Side-chain swaps in a nanobody against protein-L-isoaspartate O-methyltransferase

The target was protein-L-isoaspartate O-methyltransferase from Actinomycetota.

Target sequence: MPRTMEGLARLIARERVAPWIVDAFRAVDRADFAPVGGRERAYRDRPIGLPQAQTTSQPSLIARMVDACAIEPGDHVLEVGTGYGFQTAILGRRATTVVSVERVEELAGAASNNLERAGVANVTVVRGDGWLGVREEAPFDAIIVSAAASEIPQALVEQLREERRLVIPLRGVSDDAVYVFEKVAGQLASGRLLTPARFVPLVPPAGW

Starting nanobody, numbered sequentially along the chain: EVQLVESGGGLVQAGGSLRLSCVASGIITSNHVMAWYRQPPGNERDWVATIYKSSTFYADSVKGRFTVSRDNAKNTLYLQMNSLEPEDTATYYCWDVSRQIWGQGTLVTVSS

In silico complex, binder last:
Amino acid sequence: MPRTMEGLARLIARERVAPWIVDAFRAVDRADFAPVGGRERAYRDRPIGLPQAQTTSQPSLIARMVDACAIEPGDHVLEVGTGYGFQTAILGRRATTVVSVERVEELAGAASNNLERAGVANVTVVRGDGWLGVREEAPFDAIIVSAAASEIPQALVEQLREERRLVIPLRGVSDDAVYVFEKVAGQLASGRLLTPARFVPLVPPAGW
Amino acid sequence: EVQLVESGGGLVQAGGSLRLSCVASGIITSNHVMAWYRQPPGNERDWVATIYKSSTFYADSVKGRFTVSRDNAKNTLYLQMNSLEPEDTATYYCWDVSRQIWGQGTLVTVSS
């Protein structure tokens, strides 16, 4: 188990992800995005518990999901589920802009503070229902979702740019699984299974 | 080891309809991402339709003519093909995205 930031970055390098992601793990200190009780575990490749029964994802899973988004410089990215902002900061190392939506006010506030202290200036944390995306900022060059959806949110499909990717966990039989979809002619083409993984649920708005 | 078996292909005149079935040897649940693909003679496989629970998506060339559905009690995925055109001639495959397995295919020939 890694115990240092560099050790974690070396573990991430073994995931065969794009080099910029490994560089981002060397530049973004996960301890800066952990709760006080979780900072000693920041460099382990494991989830960390957050308030309100939330969790931050395992770093190697973050790396694989971010890699699957195929982010290029100049991209405008939507993240659904900010948490404490670690993945947000990773995305910010590549994308021109990141819009990150968090439903839980305590987490959105903590993420904004963490990102500000870390000097991450190209991100905006929005308090809201991620199921609806952020229409006024659409379209997005990539959408990454960090909560398991029981349906594919139509708003996210609409807000995704053509030929670009949605990375989303979907509710499974025994476990959730992360899928990568590409938008083709206004529709999601067949998905690709990225990996089984467990996530907190993506809660739809009232009345859905 | 789940196997997928397509059926319902055959020869049909332009303007006709066919319903394809894909039966799994294991359990197909509403939680599986399933898709239909087709491979025209001498060409690569093309995506046709995707289904996850109530969400369905269609290639532009088939939208409005084809409908994907499933019956989880029968472990069966369906593709209803209406207003068939000669360009729909292909071997049709089901794809279980969740398990990453293909069926063996069923041939559809649409004559003019």
């Amino acid at each position: 188990m890694p115990r240092t930031m560099e050790g974690l970055a070396r573990l991430i390098a073994r995931e065969r992800v794009a080099p910029w992601i490994v560089d981002a793990f060397r530049a973004v200190d996960r301890a800066d995005f952990a709760p006080v009780g979780g900072r000693e575990r920041a460099y382990r490749d494991r989830p960390i518990g957050l308030p309100q029964a939330q969790t931050t994802s395992q770093p190697s899973l973050i790396a694989r999901m971010v890699d699957a988004c195929a982010i290029e410089p100049g991209d405008h990215v939507l993240e659904v589920g900010t948490g404490y902002g670690f993945q947000t900061a990773i995305l910010g190392r590549r994308a021109t802009t990141v819009v990150s939506v968090e439903r839980v006010e305590e987490l959105a506030g903590a993420a904004s503070n963490n990102l500000e202290r870390a000097g991450v200036a190209n991100v905006t944390v929005v308090r809201g229902d991620g199921w609806l995306g952020v229409r006024e900022e659409a379209p997005f060059d990539a959408i990454i979702v960090s909560a398991a959806a029981s349906e594919i949110p139509q708003a996210l499909v609409e807000q995704l740019r053509e030929e670009r990717r949605l990375v989303i966990p979907l509710r499974g039989v025994s476990d959730d699984a992360v899928y990568v979809f590409e938008k083709v002619a206004g529709q999601l083409a067949s998905g690709r299974l990225l990996t089984p993984a467990r996530f907190v649920p993506l809660v739809p708005p009232a009345g859905w | 080891e789940v196997q997928l078996v397509e059926s319902g292909g055959g020869l049909v005149q332009a303007g006709g309809s066919l319903r394809l079935s894909c039966v799994a040897s294991g359990i197909i649940t509403s939680n599986h991402v399933m898709a239909w693909y087709r491979q025209p003679p001498g060409n690569e496989r093309d995506w046709v339709a995707t289904i996850y629970k109530s969400s369905t998506f269609y290639a532009d060339s088939v939208k409005g003519r084809f409908t994907v559905s499933r019956d989880n009690a029968k472990n069966t995925l369906y593709l209803q093909m209406n207003s068939l055109e000669p360009e729909d001639t292909a071997t049709y495959y089901c794809w279980d995205v969740s398990r990453q397995i293909w069926g063996q295919g069923t041939l559809v020939t649409v004559s003019s």

All structures and binding outcomes here were predicted by computer, and none was measured experimentally.

1. Valine in place of the nanobody's Ser98, in CDR3, was predicted to destabilize the complex severely. The serine had formed a hydrogen bond with the target's Tyr179, whereas the mutant could not be placed reliably on the target. Valine has no hydroxyl and branches close to the backbone, so it may have given up the bond without offering a well-fitting replacement. The starting design remained the current lead.

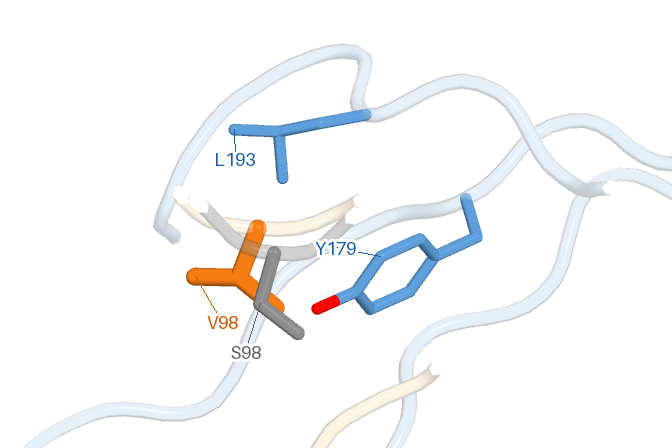
Valine in place of Ser98, overlaid on the earlier pose near target Tyr179 and Leu193, with the old side chain gray, the new one orange and target residues blue. In every panel, a dashed line is a polar contact in that particular model; the description keeps to bonds found in a majority of the models.

2. Glycine in place of Tyr52, in CDR2, was computed to be highly unfavorable. The tyrosine had rested against Ser150, Glu151, Ile152 and Leu170 of the target and hydrogen-bonded to the backbone of its Arg171. No dependable binding mode emerged for the mutant, probably because glycine removed both the broad ring and the polar tip.

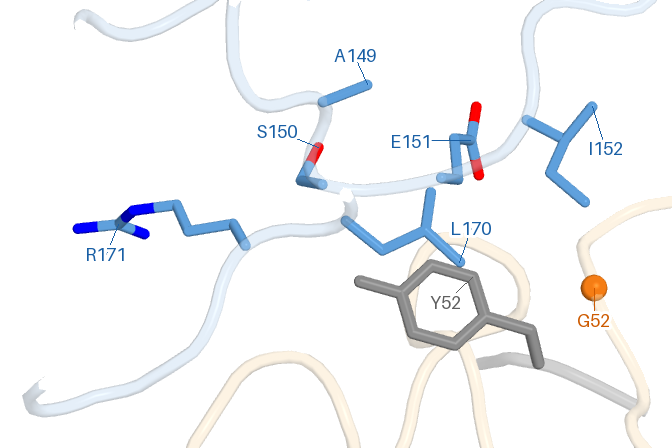
Glycine in place of Tyr52, with target residues Ala149 to Ile152, Leu170 and Arg171.

3. With histidine in place of Lys53, also in CDR2, the swap was predicted to be very harmful. Lysine had lain along the target's Ser150 and Glu151, making a hydrogen bond to the Ser150 backbone, and the mutant's position was uncertain. Histidine is shorter, stiffer and mostly uncharged, which may suit this acidic stretch of loop poorly.

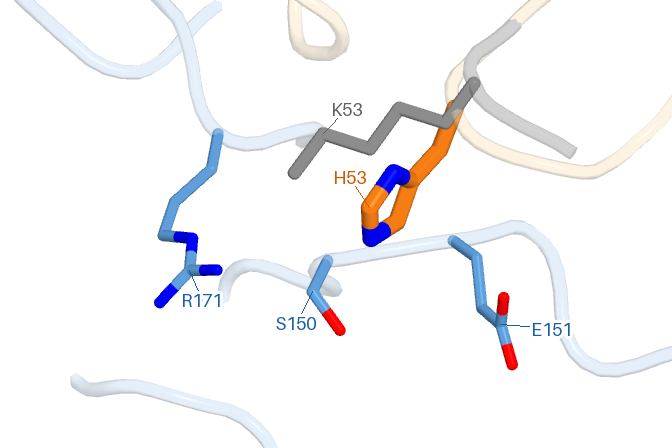
Histidine in place of Lys53, beside target Ser150, Glu151 and Arg171.

4. Lysine in place of Tyr52 was predicted to destabilize the complex greatly. It yielded no trustworthy model of the bound state. Lysine can donate hydrogen bonds, but a thin, charged chain is probably a poor substitute for a flat ring against the target's nonpolar Ile152 and Leu170.

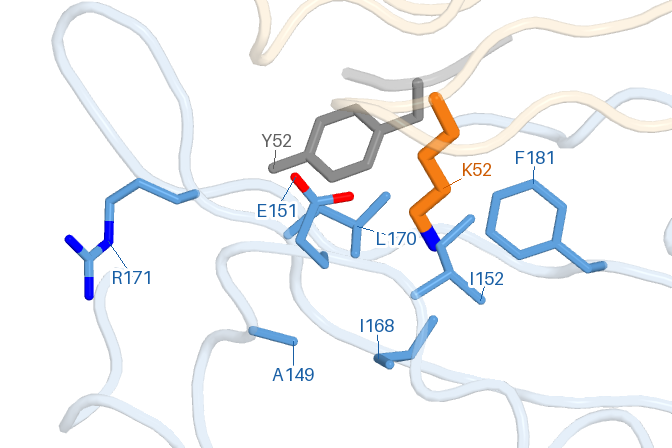
Lysine in place of Tyr52, overlaid on the earlier pose near target Glu151, Ile152, Leu170 and Arg171.

5. This mutant combined asparagine in place of Phe57, in CDR2, with valine in place of Gln100, in CDR3, and was computed to be strongly unfavorable. Phe57 had covered the target's Ile152, Val157, Gln187 and Leu188, while Gln100 had leaned on its Leu193. The mutant found no convincing orientation. A small amide seems ill suited to the largely hydrophobic patch under Phe57, although the effects of the swaps could not be separated.

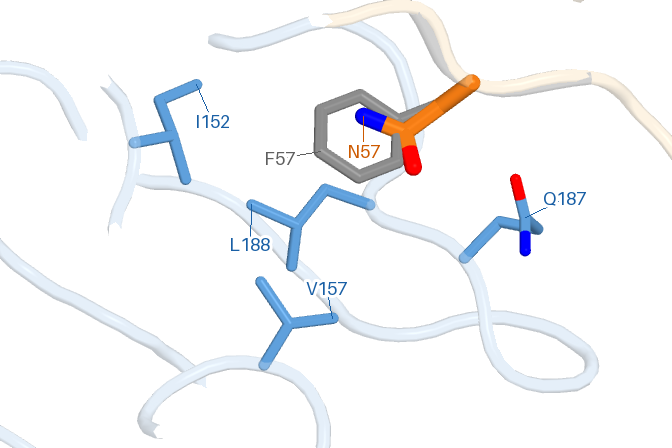
Asparagine in place of Phe57, overlaid on the earlier pose near target Ile152, Val157, Gln187 and Leu188.

6. Threonine in place of Ser55, in CDR2, was predicted to be very harmful. The serine had hydrogen-bonded to the target's Glu151 and touched its Ile152, but the mutant's placement was unreliable. Since threonine keeps the hydroxyl, the contacts alone did not explain so large an effect. Its extra methyl group may have crowded the site or altered the CDR2 turn.

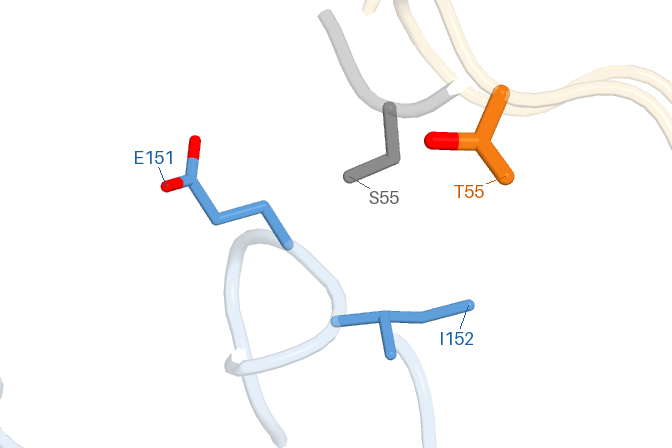
Threonine in place of Ser55, next to target Glu151 and Ile152.

7. For phenylalanine in place of Ser54, in CDR2, the computed result was markedly unfavorable. Serine had engaged the target's Glu151 with hydrogen bonds from both backbone and side chain, whereas the mutant did not settle into a credible complex. A nonpolar ring presumably left the glutamate's carboxylate without a suitable partner.

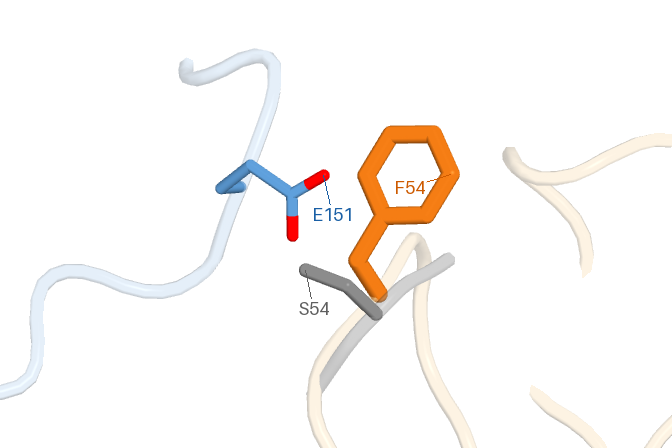
Phenylalanine in place of Ser54, overlaid on the earlier pose beside target Glu151.

8. Aspartate in place of Val97, in CDR3, was predicted to destabilize the complex badly. Valine had nestled against Tyr179 and Arg192 on the target's strands, and no reliable arrangement was found without it. The nearby arginine might have been expected to welcome an acid, but losing nonpolar contact and stripping water from a carboxylate probably cost more.

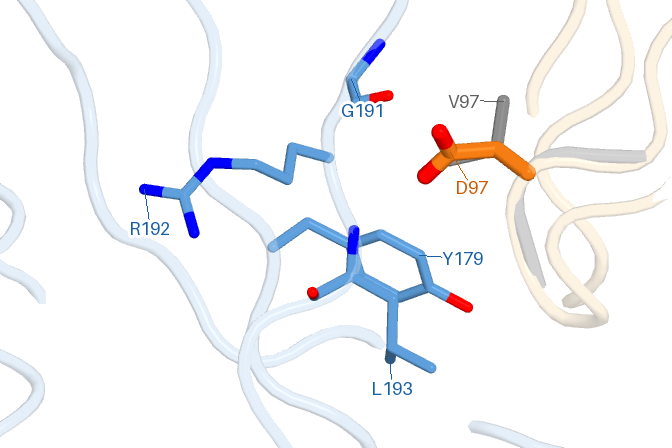
Aspartate in place of Val97, overlaid on the earlier pose near target Tyr179, Gly191, Arg192 and Leu193.

9. Arginine in place of Lys53, together with arginine in place of Ser54, was predicted to stabilize the complex. Arg53 preserved the lysine's contacts, including the hydrogen bond to the target's Ser150 backbone. Arg54 kept the backbone hydrogen bond to the target's Glu151, and its side chain now lay against that residue and formed a salt bridge with it. The nanobody's Ser55 also gained hydrogen bonds, from its own backbone to Glu151 and to the backbone of target Ile152. Charge pairing was a plausible source of the gain, though neither swap was tested alone. This mutant became the current lead.

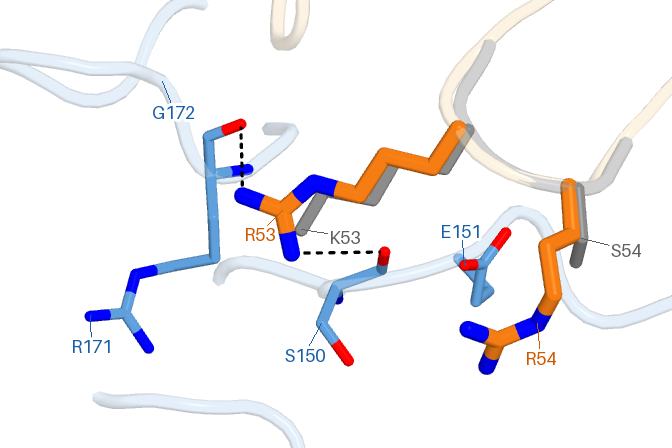
Arginines in place of Lys53 and Ser54, with target Ser150, Glu151, Arg171 and Gly172.

10. Glutamate in place of Phe57 was computed to be highly unfavorable relative to the current lead. The ring's contacts with the target's Ile152, Val157, Gln187 and Leu188 gave way to an ill-defined complex. A charged group probably could not make up for lost packing on this mostly nonpolar surface.

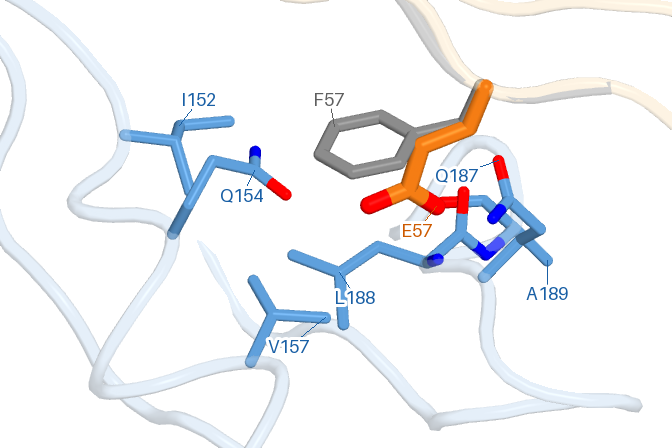
Glutamate in place of Phe57, overlaid on the earlier pose near target Ile152, Val157, Gln187 and Leu188.

11. Glycine in place of Tyr58, at the end of CDR2, was predicted to be very harmful. Tyr58 had used its backbone to hydrogen-bond with the target's Gln187, which the glycine only grazed. Glycine retains the necessary backbone atoms, so the effect was probably indirect: added flexibility, or loss of the ring's support, may have let this segment shift.

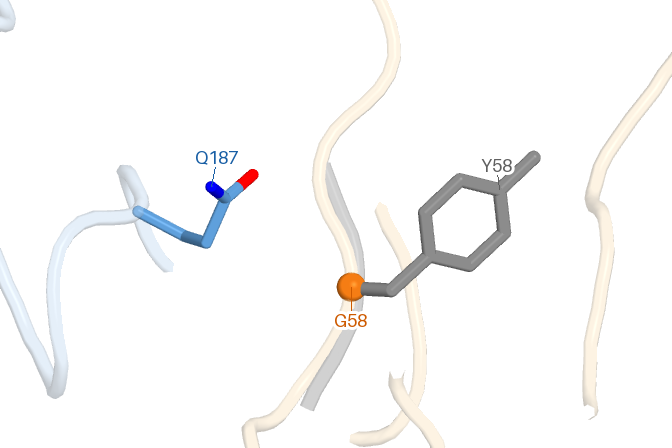
Glycine in place of Tyr58, beside target Gln187.

12. Glutamine in place of Thr50 and tryptophan in place of Arg53, both in CDR2, were jointly predicted to destabilize the complex severely. Thr50 had sat against the target's Ser190 and hydrogen-bonded to its backbone, while Arg53 had bonded to the backbone of its Ser150. The mutant's binding mode was unresolved. Glutamine may have been too long for the threonine's space, and tryptophan removed a positive charge near Glu151, but either swap or both could have been responsible.

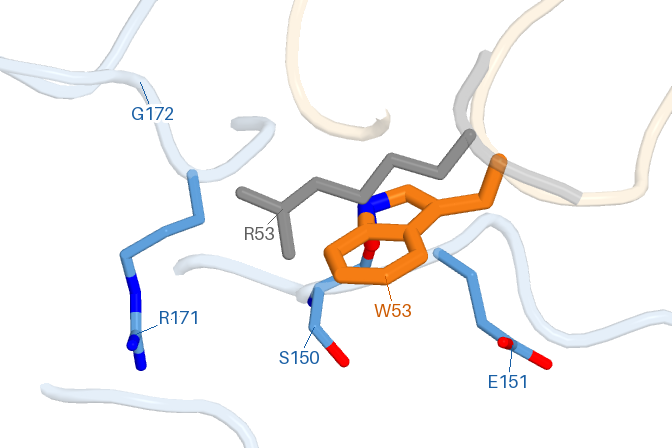
Tryptophan in place of Arg53, with target Ser150, Glu151, Arg171 and Gly172.

13. Methionine in place of Tyr52 was computed to be strongly unfavorable, and the mutant could not be positioned with any certainty. Methionine could in principle pack against the target's Ile152 and Leu170, but it has no hydroxyl for the Arg171 backbone. Taken with glycine and lysine, it suggested that this site depended on tyrosine's combination of ring and hydrogen bond.

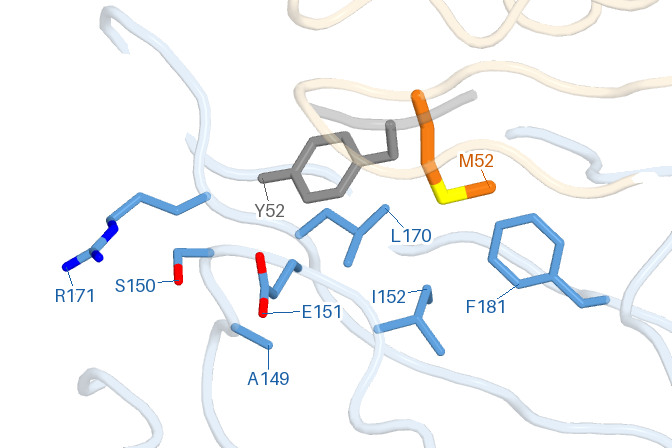
Methionine in place of Tyr52, among target residues Ala149 to Ile152, Leu170, Arg171 and Phe181.

14. A mutant with methionine in place of Phe57 was predicted to destabilize the complex greatly. It too lacked a well-defined bound position. Hydrophobicity alone was apparently insufficient, and the broad, rigid ring may have been needed to span the target's Ile152, Val157 and Leu188.

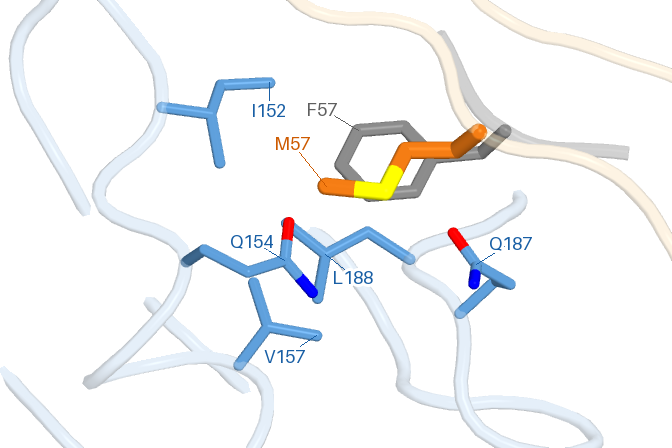
Methionine in place of Phe57, near target Ile152, Gln154, Val157, Gln187 and Leu188.

15. Glycine in place of Asn31, in CDR1, was predicted to be helpful. Asparagine had pressed against the target's Gly172 and Val173, whereas glycine only brushed the loop from Arg171 to Val173. Meanwhile, the nanobody's Tyr52 gained a hydrogen bond to the backbone of target Ala149. Removing the side chain may have relieved crowding and allowed Tyr52 to seat better. The mutant, which retained both arginines, became the current lead.

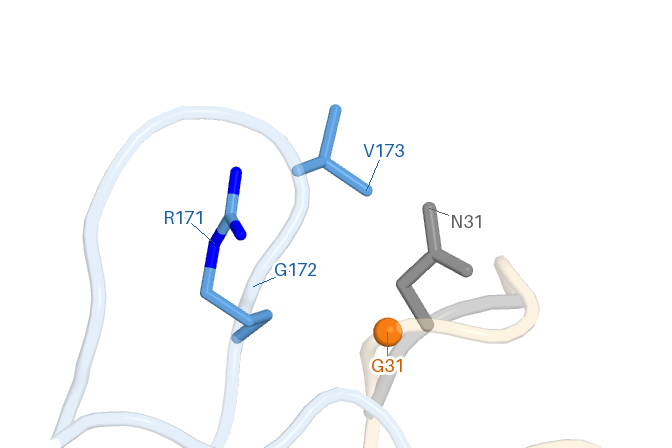
Glycine in place of Asn31, facing target Arg171, Gly172 and Val173.

16. Tyrosine in place of Ser98 was computed to be favorable. The serine's hydrogen bond to the target's Tyr179 was exchanged for packing against its Ala177, Tyr179 and Leu193. That bond was therefore dispensable, and the ring probably covered a nonpolar surface that valine had been too short to span. This swap was added to the current lead.

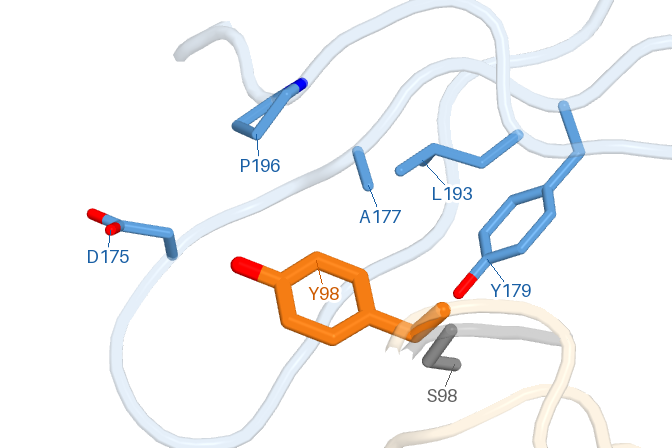
Tyrosine in place of Ser98, with target Asp175, Ala177, Tyr179, Leu193 and Pro196.

17. Alanine in place of Val97 was predicted to be harmful. In the current lead, valine fitted against the target's Tyr179, Ser190 and Arg192, but alanine made only glancing contact with Tyr179, Gly191 and Leu193. The smaller side chain probably left the site underfilled, a milder penalty than aspartate had incurred in the starting design.

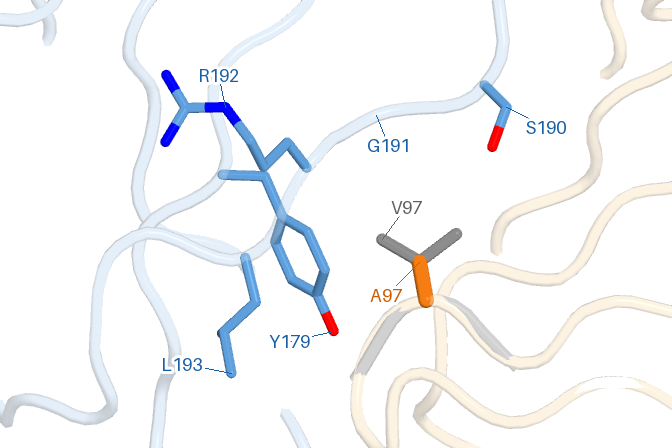
Alanine in place of Val97, near target Tyr179 and Ser190 to Leu193.

18. Isoleucine in place of Arg53, combined with tryptophan in place of Tyr98, was computed to be highly unfavorable. Arg53 had by now been hydrogen-bonding to the backbones of the target's Ser150 and Arg171, while isoleucine scarcely reached Ser150. The neighboring Arg54 also lost its backbone hydrogen bond to target Glu151. Trp98 still lay on the target's Ala177 and Leu193 but no longer on Tyr179. Both sites thus lost contacts, and the penalty could not be assigned to either.

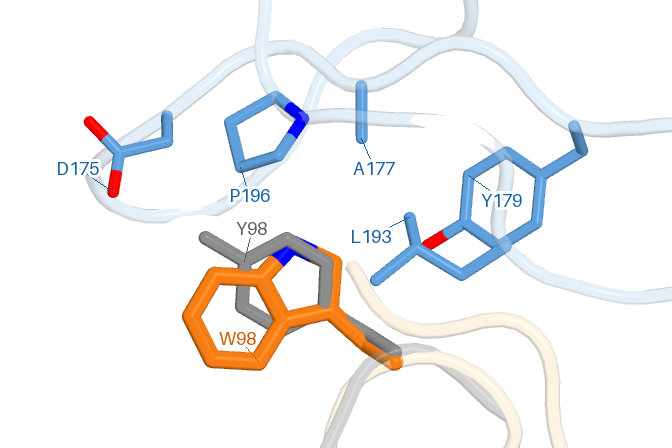
Tryptophan in place of Tyr98, with target Asp175, Ala177, Tyr179, Leu193 and Pro196.

The best design overall was mutant 16, which carried Gly31, Arg53, Arg54 and Tyr98. It was predicted to form a far more favorable complex than the starting nanobody, with a confidently modelled interface.

Final sequence: EVQLVESGGGLVQAGGSLRLSCVASGIITSGHVMAWYRQPPGNERDWVATIYRRSTFYADSVKGRFTVSRDNAKNTLYLQMNSLEPEDTATYYCWDVYRQIWGQGTLVTVSS

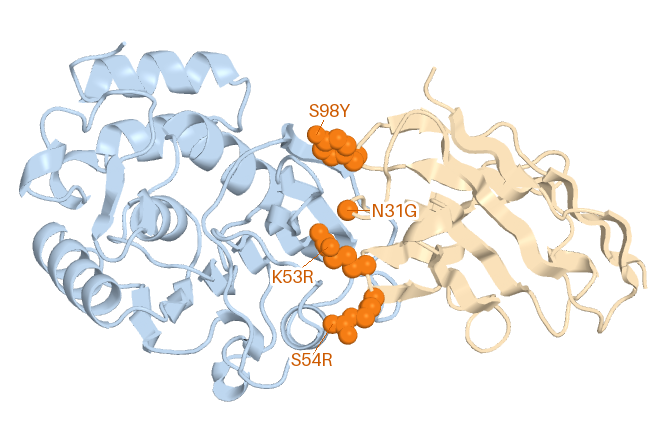
The final complex, with the target pale blue, the nanobody pale orange and the side chains that differ from the start as orange spheres.

The predictions favored a binder anchored by CDR2. Tyr52 lay against the target's Ser150 to Ile152 and Leu170 while bonding to the backbones of Ala149 and Arg171, and Phe57 covered the patch around the target's Ile152, Val157 and Leu188. No replacement tried for either ring was tolerated. Near the target's Glu151, the preference was for long, positively charged side chains at nanobody positions 53 and 54, supported as a pair, and a small serine at 55. Tyr58 was worth keeping, although its bond to target Gln187 came from the backbone.

Around the target's Tyr179, the predictions favored nonpolar packing from valine at nanobody position 97 and tyrosine at 98, while glycine at 31 suited the loop around target Gly172. The nanobody's Val33, Tyr37, Trp47, Thr50 and Lys63 completed the interface on target Tyr179, Phe181 and Gln187 to Ser190, but were never varied individually. The swaps to avoid, by these predictions, were those that removed the CDR2 aromatic rings, put histidine at 53 or phenylalanine at 54, introduced a branched side chain such as threonine at 55 or valine at 98, or shrank or charged the side chain at 97.